Editing a minibinder against glucosamine-6-phosphate deaminase 1

A loop proline, preceded by two aspartates and followed by an asparagine, marked the site on glucosamine-6-phosphate deaminase 1 from Bacillus subtilis where a 78-residue minibinder was modelled. The structures and the effect of every edit were computed, and none was measured.

Target sequence: MKVMECQTYEELSQIAARITADTIKEKPDAVLGLATGGTPEGTYRQLIRLHQTENLSFQNITTVNLDEYAGLSSDDPNSYHFYMNDRFFQHIDSKPSRHFIPNGNADDLEAECRRYEQLVDSLGDTDIQLLGIGRNGHIGFNEPGTSFKSRTHVVTLNEQTRQANARYFPSIDSVPKKALTMGIQTILSSKRILLLISGKSKAEAVRKLLEGNISEDFPASALHLHSDVTVLIDREAASLRP

Starting binder: MDVEKFIKILEGFLKDPSIKLSKFHRRFLKHALRYLKKALYSKDADHAGFYYYDTIKRMAKTSPALAELYEELKKEVQ

Structure prediction before any mutation:
């Protein structure tokens, strides 16, 4: 696990985008593992900038996303289908037929998880996997207690978490009750992991991750088992390092 | 928020042939329109209105068509 400290979120995002761009230049048909949330937004903006100013082409890449909510329309702003189109795909030259995200509206969510796992396996090992981390150490929707051997699976969202998030949805009834997520073993099957961590709210999670204790009660600790992990942290996220 | 006026503005915007709107943005606005019509007489109407208004505001930063829509909404529904 290599740790790189950046001064700012912007510098972190520039470095993450450069690493990803170099992967694409070395392998134009690379498989990219993509994440949502606030942290990778800067990375996507920088990749779009490289597309526009340095002629970086995404024409032959394939993308696989970590997760998706169950029951949201792909046109709903809270869906990860929407997030990826809004923040990334509409601004680059990648082919929509090569964008893969779990189908949260499948009639049989468990069968969709198996289909998605098989799809990801069929693409070969993901060349670079972008990740964020939760305050409690979750990766994707893999919350504390998730088996390190887990594959793509259905997660039931905690009711207290749903109520806390209700303000971000147009109604409480629209808040998802389930999600589909790549499991921890699925994530660990990638060739390279690029973990992005920004802001002081993540400082305790960074401290705990870097202590090196491997426990299913802190899902991100599984990344110590991987042979090629780069962790990018900004100054605020590093603020609790000794 | 004036959700009835929001709905009318969206309907007019979607029907205007002079507006160049991507497939992605058109699908989003149709989705928002359907949701707001459904929510109009519910207790959630104002919250749903703010949810889609704030989304359009953010997307307007990178879309001239949505910037035009946002400016009209800003004047008329707040």
């Amino acid at each position: 696990m290599k740790v790189m400290e950046c001064q700012t979120y912007e510098e972190l995002s520039q470095i993450a985008a450069r690493i990803t761009a170099d992967t694409i230049k070395e392998k134009p048909d690379a498989v990219l593992g993509l994440a949502t949330g606030g942290t990778p937004e800067g990375t996507y903006r920088q990749l779009i900038r490289l597309h526009q100013t340095e002629n970086l082409s995404f024409q032959n890449i394939t993308t696989v996303n970590l997760d998706e909510y169950a029951g949201l329309s792909s046109d709903d702003p809270n869906s990860y289908h929407f997030y990826m189109n809004d923040r990334f795909f509409q601004h680059i030259d990648s082919k929509p037929s090569r964008h893969f995200i779990p189908n949260g509206n499948a009639d049989d969510l468990e069968a969709e998880c198996r289909r998605y796992e098989q799809l990801v396996d069929s693409l070969g090992d993901t060349d670079i996997q972008l990740l964020g981390i939760g305050r409690n150490g979750h990766i994707g929707f893999n919350e504390p207690g998730t088996s390190f051997k887990s594959r793509t699976h259905v997660v039931t969202l905690n009711e207290q978490t749903r109520q806390a998030n209700a303000r971000y949805f147009p109604s409480i009834d629209s808040v998802p009750k389930k999600a589909l997520t790549m499991g921890i073993q699925t994530i660990l099957s990638s060739k390279r992991i690029l973990l992005l961590i920004s802001g002081k709210s993540k400082a305790e999670a960074v401290r705990k991750l870097l202590e090196g204790n491997i426990s299913e009660d802190f899902p991100a600790s599984a990344l110590h088992l991987h042979s090629d992990v780069t962790v990018l942290i900004d100054r605020e996220a590093a603020s609790l390092r000794p | 928020m004036d959700v009835e006026k929001f709905i009318k503005i969206l309907e007019g915007f979607l029907k205007d042939p002079s507006i160049k709107l991507s497939k992605f943005h058109r699908r989003f606005l149709k989705h928002a329109l359907r949701y707001l019509k459904k929510a109009l007489y519910s207790k959630d109407a104002d919250h749903a209105g703010f949810y889609y208004y704030d989304t359009i505001k953010r997307m307007a930063k990178t879309s001239p068509a949505l910037a035009e829509l946002y400016e009209e909404l800003k004047k008329e529904v707040q």

That proline, P77, lay against binder residues F28 on helix 2 and Y51, Y52 and T55 on helix 3. Y51 also hydrogen-bonded to target D76 and N78, while binder R27 formed a salt bridge with target D75. Binder F24, R58 and M59 met the helical stretch around target F82 and D86, and binder Y35, D44 and H47 reached a second target loop around P170 and S171.

1. The first candidate carried H31Y and E68D, and its predicted binding was weaker than that of the start. Binder H31, on helix 2, had rested against target D75 and D76. Tyrosine kept those contacts, reached S73 and hydrogen-bonded to D76, while binder H25 gained a hydrogen bond to target Q90. Position 68, on helix 4, had no steady target contact in either form. The contacts did not explain the decline, and neither edit was kept.

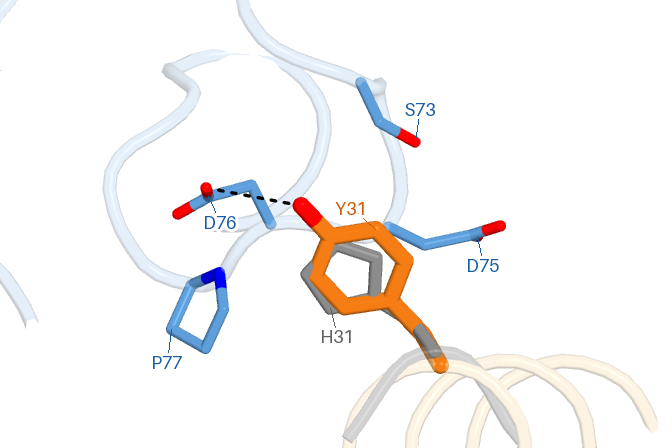
H31Y beside target S73, D75, D76 and P77, with the old side chain in gray, the new one in orange and target residues in blue. In every panel, a dashed line is a polar contact in that particular model; the text counts only contacts that most of the models share.

2. F28M, D44H, H47E and R58E together made predicted binding far weaker. The binder could no longer be placed reliably, so only the old contacts offered clues. H47 had hydrogen-bonded to the backbone of target R167 and F169, and R58 had paired with target D86. Glutamate cannot donate to a backbone carbonyl and would likely repel D86. Removing the F28 ring from target P77 and F82, or altering D44 beside target S171, may also have mattered. The start remained the best design so far.

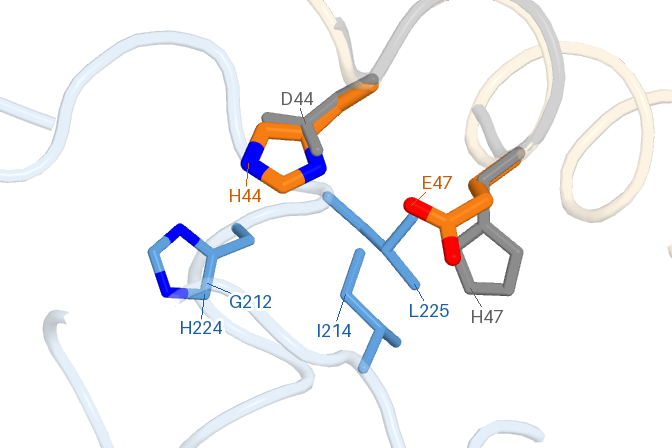
H47E and D44H with target G212, I214, H224 and L225, the old binder overlaid on the new pose.

3. With F24K and Y51S, predicted binding was far weaker, and no dependable pose emerged. Binder F24 had covered target F82, N85, D86 and Q90, and Y51 had spanned both target loops. Serine is probably too short to bridge them, and lysine offers no flat ring to F82. Either loss could have been responsible, and both edits were dropped.

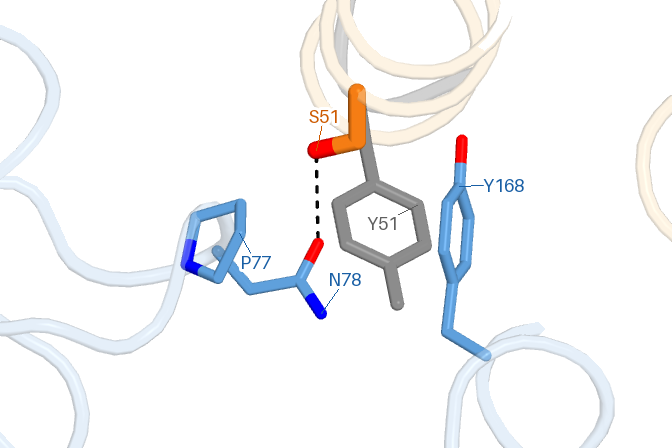
Y51S with target P77, N78 and Y168, the old binder overlaid on the new pose.

4. A candidate combining F28Y, H31R, Y35N and D44N was predicted to bind far more weakly than the start and was set aside. Its placement was uncertain. F28Y put a hydroxyl where the binder had met nonpolar target P77 and F82, and Y35N removed a side chain that had touched P170 and hydrogen-bonded to S171. Those possible costs could not be separated from the charge changes at binder positions 31 and 44.

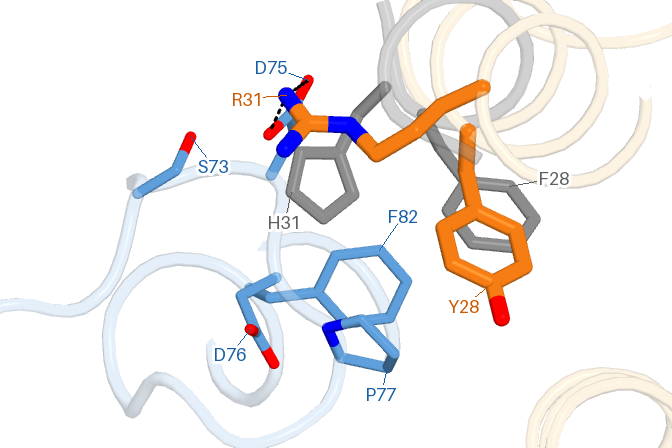
F28Y and H31R with target S73, D75, D76, P77 and F82.

5. H31Y, H47R, M59Q and T62Y gave stronger predicted binding than the start. Y31 again hydrogen-bonded to target D76. On helix 3, R47 bonded to the backbone of target A166 and F169, where histidine had used R167 and F169, and lay along P170 and S171. Q59 kept methionine's contact with target F82, and its amide added hydrogen bonds to D86 and Q90. Y62 rested on target Q90 and H91, whereas threonine had only grazed H91. Longer reach and added hydrogen bonding plausibly helped, though no single edit could be credited. All four were carried forward.

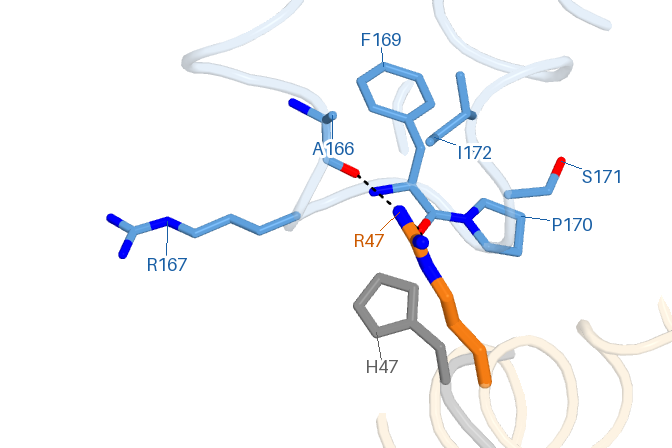
H47R with target A166, R167, F169, P170, S171 and I172.

6. Y35W, R47K, Y51L and R58V left predicted binding far weaker than in candidate 5, the best design so far. The new contacts could not be trusted. Leucine lacks the hydroxyl with which Y51 had bonded to target D76 and N78, lysine has fewer donor groups than arginine for the target backbone, and tryptophan might have crowded target P170. Binder R58 had only brushed target P77 in candidate 5. None of the edits was retained.

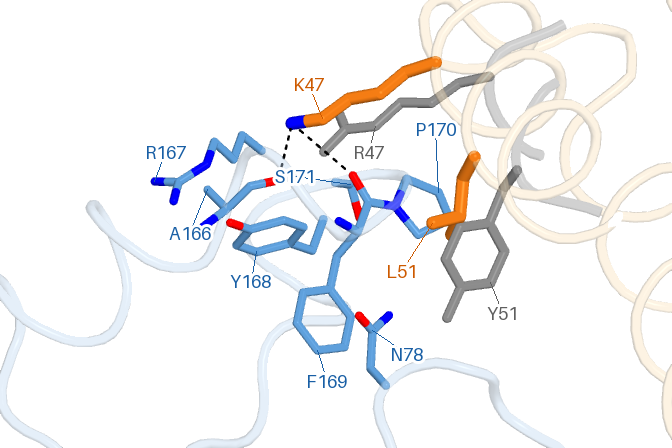
R47K and Y51L with target N78 and the stretch from A166 to S171.

7. After K57E and E68D, predicted binding was essentially unchanged. Neither binder position, on helices 3 and 4 respectively, made steady contact with the target before or after, which may explain why even a charge reversal was tolerated. Candidate 5 stayed in place.

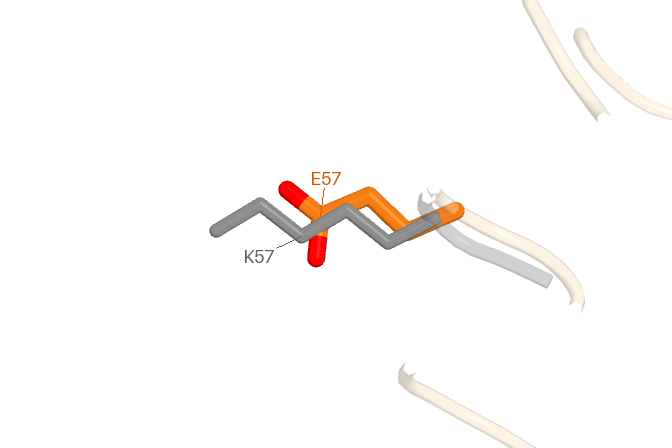
K57E, with no target residue near enough to be drawn.

8. The edits Y35F, A48W, Y51F and Y62E produced far weaker predicted binding and were discarded. No reliable pose was found. The phenylalanines lacked the hydroxyls that had linked binder Y35 to target S171 and binder Y51 to target D76 and N78. Tryptophan added bulk where alanine had just reached target P170, and glutamate replaced the ring lying on Q90 and H91. Any of these could have contributed.

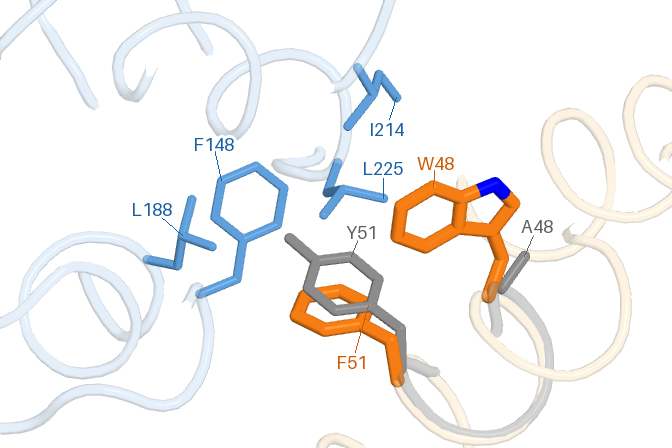
Y51F and A48W with target F148, L188, I214 and L225, the old binder overlaid on the new pose.

9. With L21F, T55A, Y62H and K75R, predicted binding came out weaker than in candidate 5. Binder A55 still touched target P77 but lost F82, and H62 kept H91 but lost Q90. Binder Q59 also lost its hydrogen bond to Q90, and Y51 shifted its packing from target D76 to Y168 and F169. Binder positions 21 and 75 made no steady target contact, so the smaller side chains on helix 3 seemed the likelier cause. Nothing was kept.

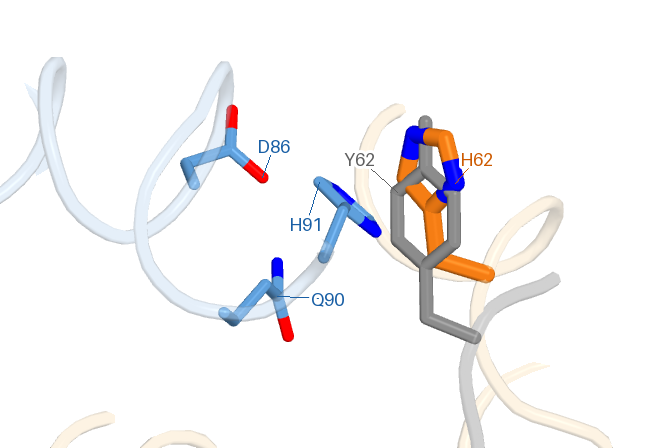
Y62H with target D86, Q90 and H91.

10. Pairing Y31H with R47F made predicted binding far weaker and left the pose in doubt. Y31 had hydrogen-bonded to target D76, and R47 to the backbone of A166 and F169. Histidine at 31 had been compatible with the starting pose, so suspicion fell more on phenylalanine, whose side chain cannot make such bonds. Both edits were dropped.

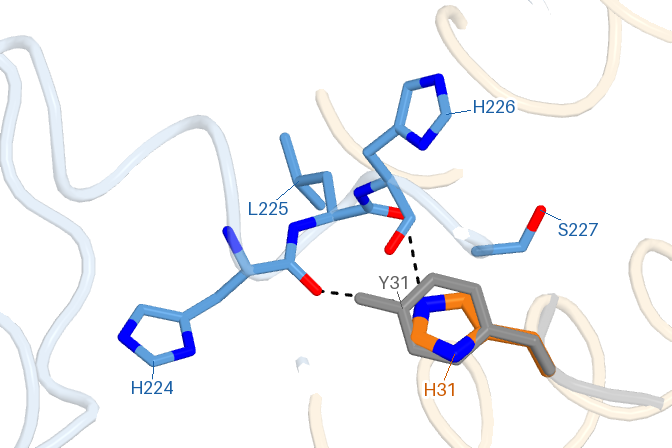
Y31H with target H224, L225, H226 and S227, the old binder overlaid on the new pose.

11. Y31S and R47A, at the same positions, gave far weaker predicted binding with no trustworthy placement. Serine probably could not match tyrosine's reach across target S73, D75 and D76, and alanine had no side-chain donor for the target backbone. The two effects were not separated, and candidate 5 remained the best design so far.

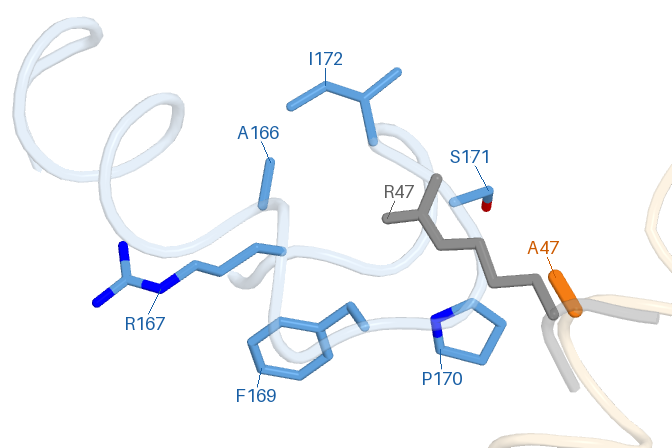
R47A with target A166, R167, F169, P170, S171 and I172.

12. For H25Q with Y31F, both on helix 2, predicted binding was far weaker. F31 still lay on target S73, D75 and D76 but had no hydroxyl to bond to D76, and binder position 25 only skimmed target Q90 in either form. Elsewhere, binder Y51 stopped packing against D76, and Q59 lost its contact with F82 and its hydrogen bond to Q90. These scattered losses may have added up, though they did not clearly explain so large a drop. Neither edit was kept.

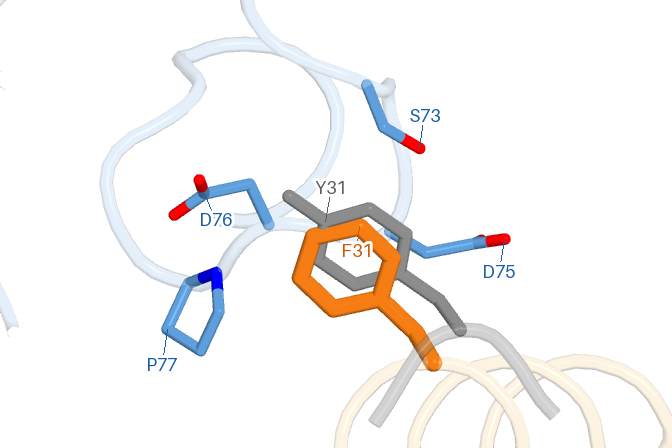
Y31F with target S73, D75, D76 and P77.

13. The candidate with F24L, Y31F, D54K and Y62N showed far weaker predicted binding and was rejected. Its pose was unresolved. Leucine and asparagine replaced the rings that had covered the target's helical patch from F82 to H91, probably thinning the packing there, and F31 could not hydrogen-bond to D76. Binder D54 had had no steady target contact.

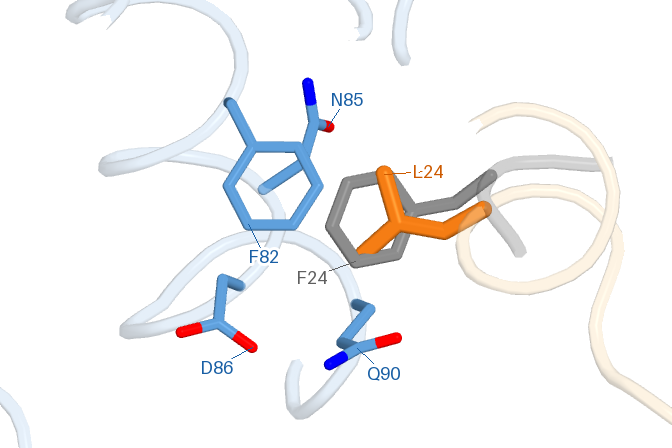
F24L with target F82, N85, D86 and Q90.

14. Y31F with Y35M yielded slightly stronger predicted binding than candidate 5. F31 kept its packing but lost the hydrogen bond to target D76, and M35 gave up tyrosine's contacts with P170 and S171. Binder Y51 and Q59 also lost packing against target D76 and F82, respectively. The contacts offered no reason for the gain, but the result suggested that Y31F alone did not account for candidate 12. Both edits were carried forward.

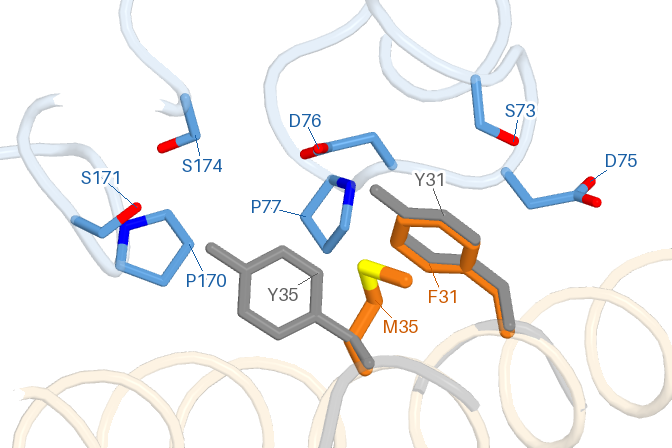
Y31F and Y35M with target S73, D75, D76, P77, P170, S171 and S174.

15. With F13Y and F31Y, predicted binding was slightly stronger than in candidate 14. The restored hydroxyl at binder position 31 bonded to target D76, and binder Y51 and Q59 regained their packing against D76 and F82. Position 13, on helix 1, made no steady target contact either way. F31Y therefore seemed the likelier contributor, although it was not tested alone. Both edits were kept.

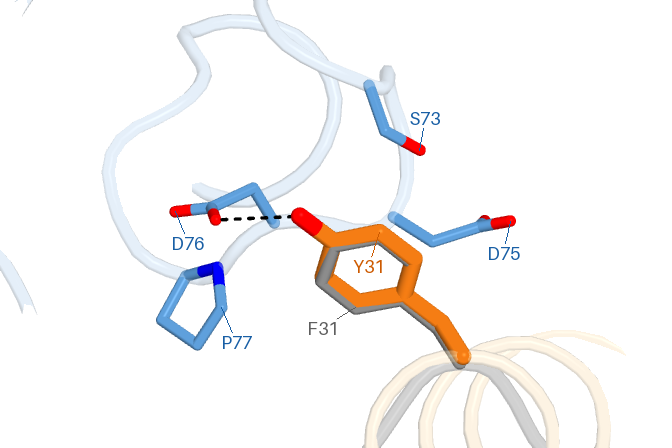
F31Y with target S73, D75, D76 and P77.

Candidate 15 was the best overall, with a confidently modelled interface and far stronger predicted binding than the start. It carried F13Y, H31Y, Y35M, H47R, M59Q and T62Y.

Final binder: MDVEKFIKILEGYLKDPSIKLSKFHRRFLKYALRMLKKALYSKDADRAGFYYYDTIKRQAKYSPALAELYEELKKEVQ

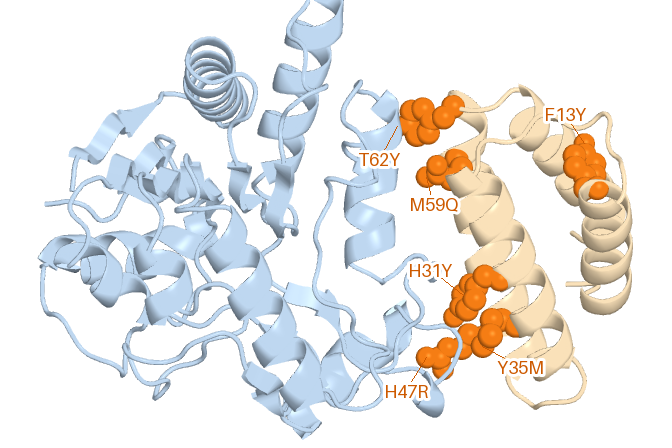
The final complex, with the target in pale blue, the binder in pale orange and side chains that differ from the start as orange spheres.

The predictions favored a binder that surrounded target P77 and F82 with F24, F28, Y51 and T55, with the Y51 hydroxyl bonding to target D76 and N78. Around that core they favored long hydrogen-bond donors on the binder: R27 for target D75, R47 for the backbone of A166 and F169, R58 for D86, and Q59 for D86 and Q90. The ring of binder Y62 covered target Q90 and H91. Binder position 31 accepted tyrosine or phenylalanine, with results that depended on the accompanying edits, while position 35 could give up its contacts and positions 57 and 68 tolerated change in candidate 7.

The candidates that fared badly suggested avoiding the loss of a ring at binder position 24, 28 or 51, of the hydroxyl at 51, or of the donor at 47. They also argued against smaller side chains at 55 and 62, and against acidic ones facing target D86 or the backbone near F169. Because edits always came in groups, each of these preferences remained an inference.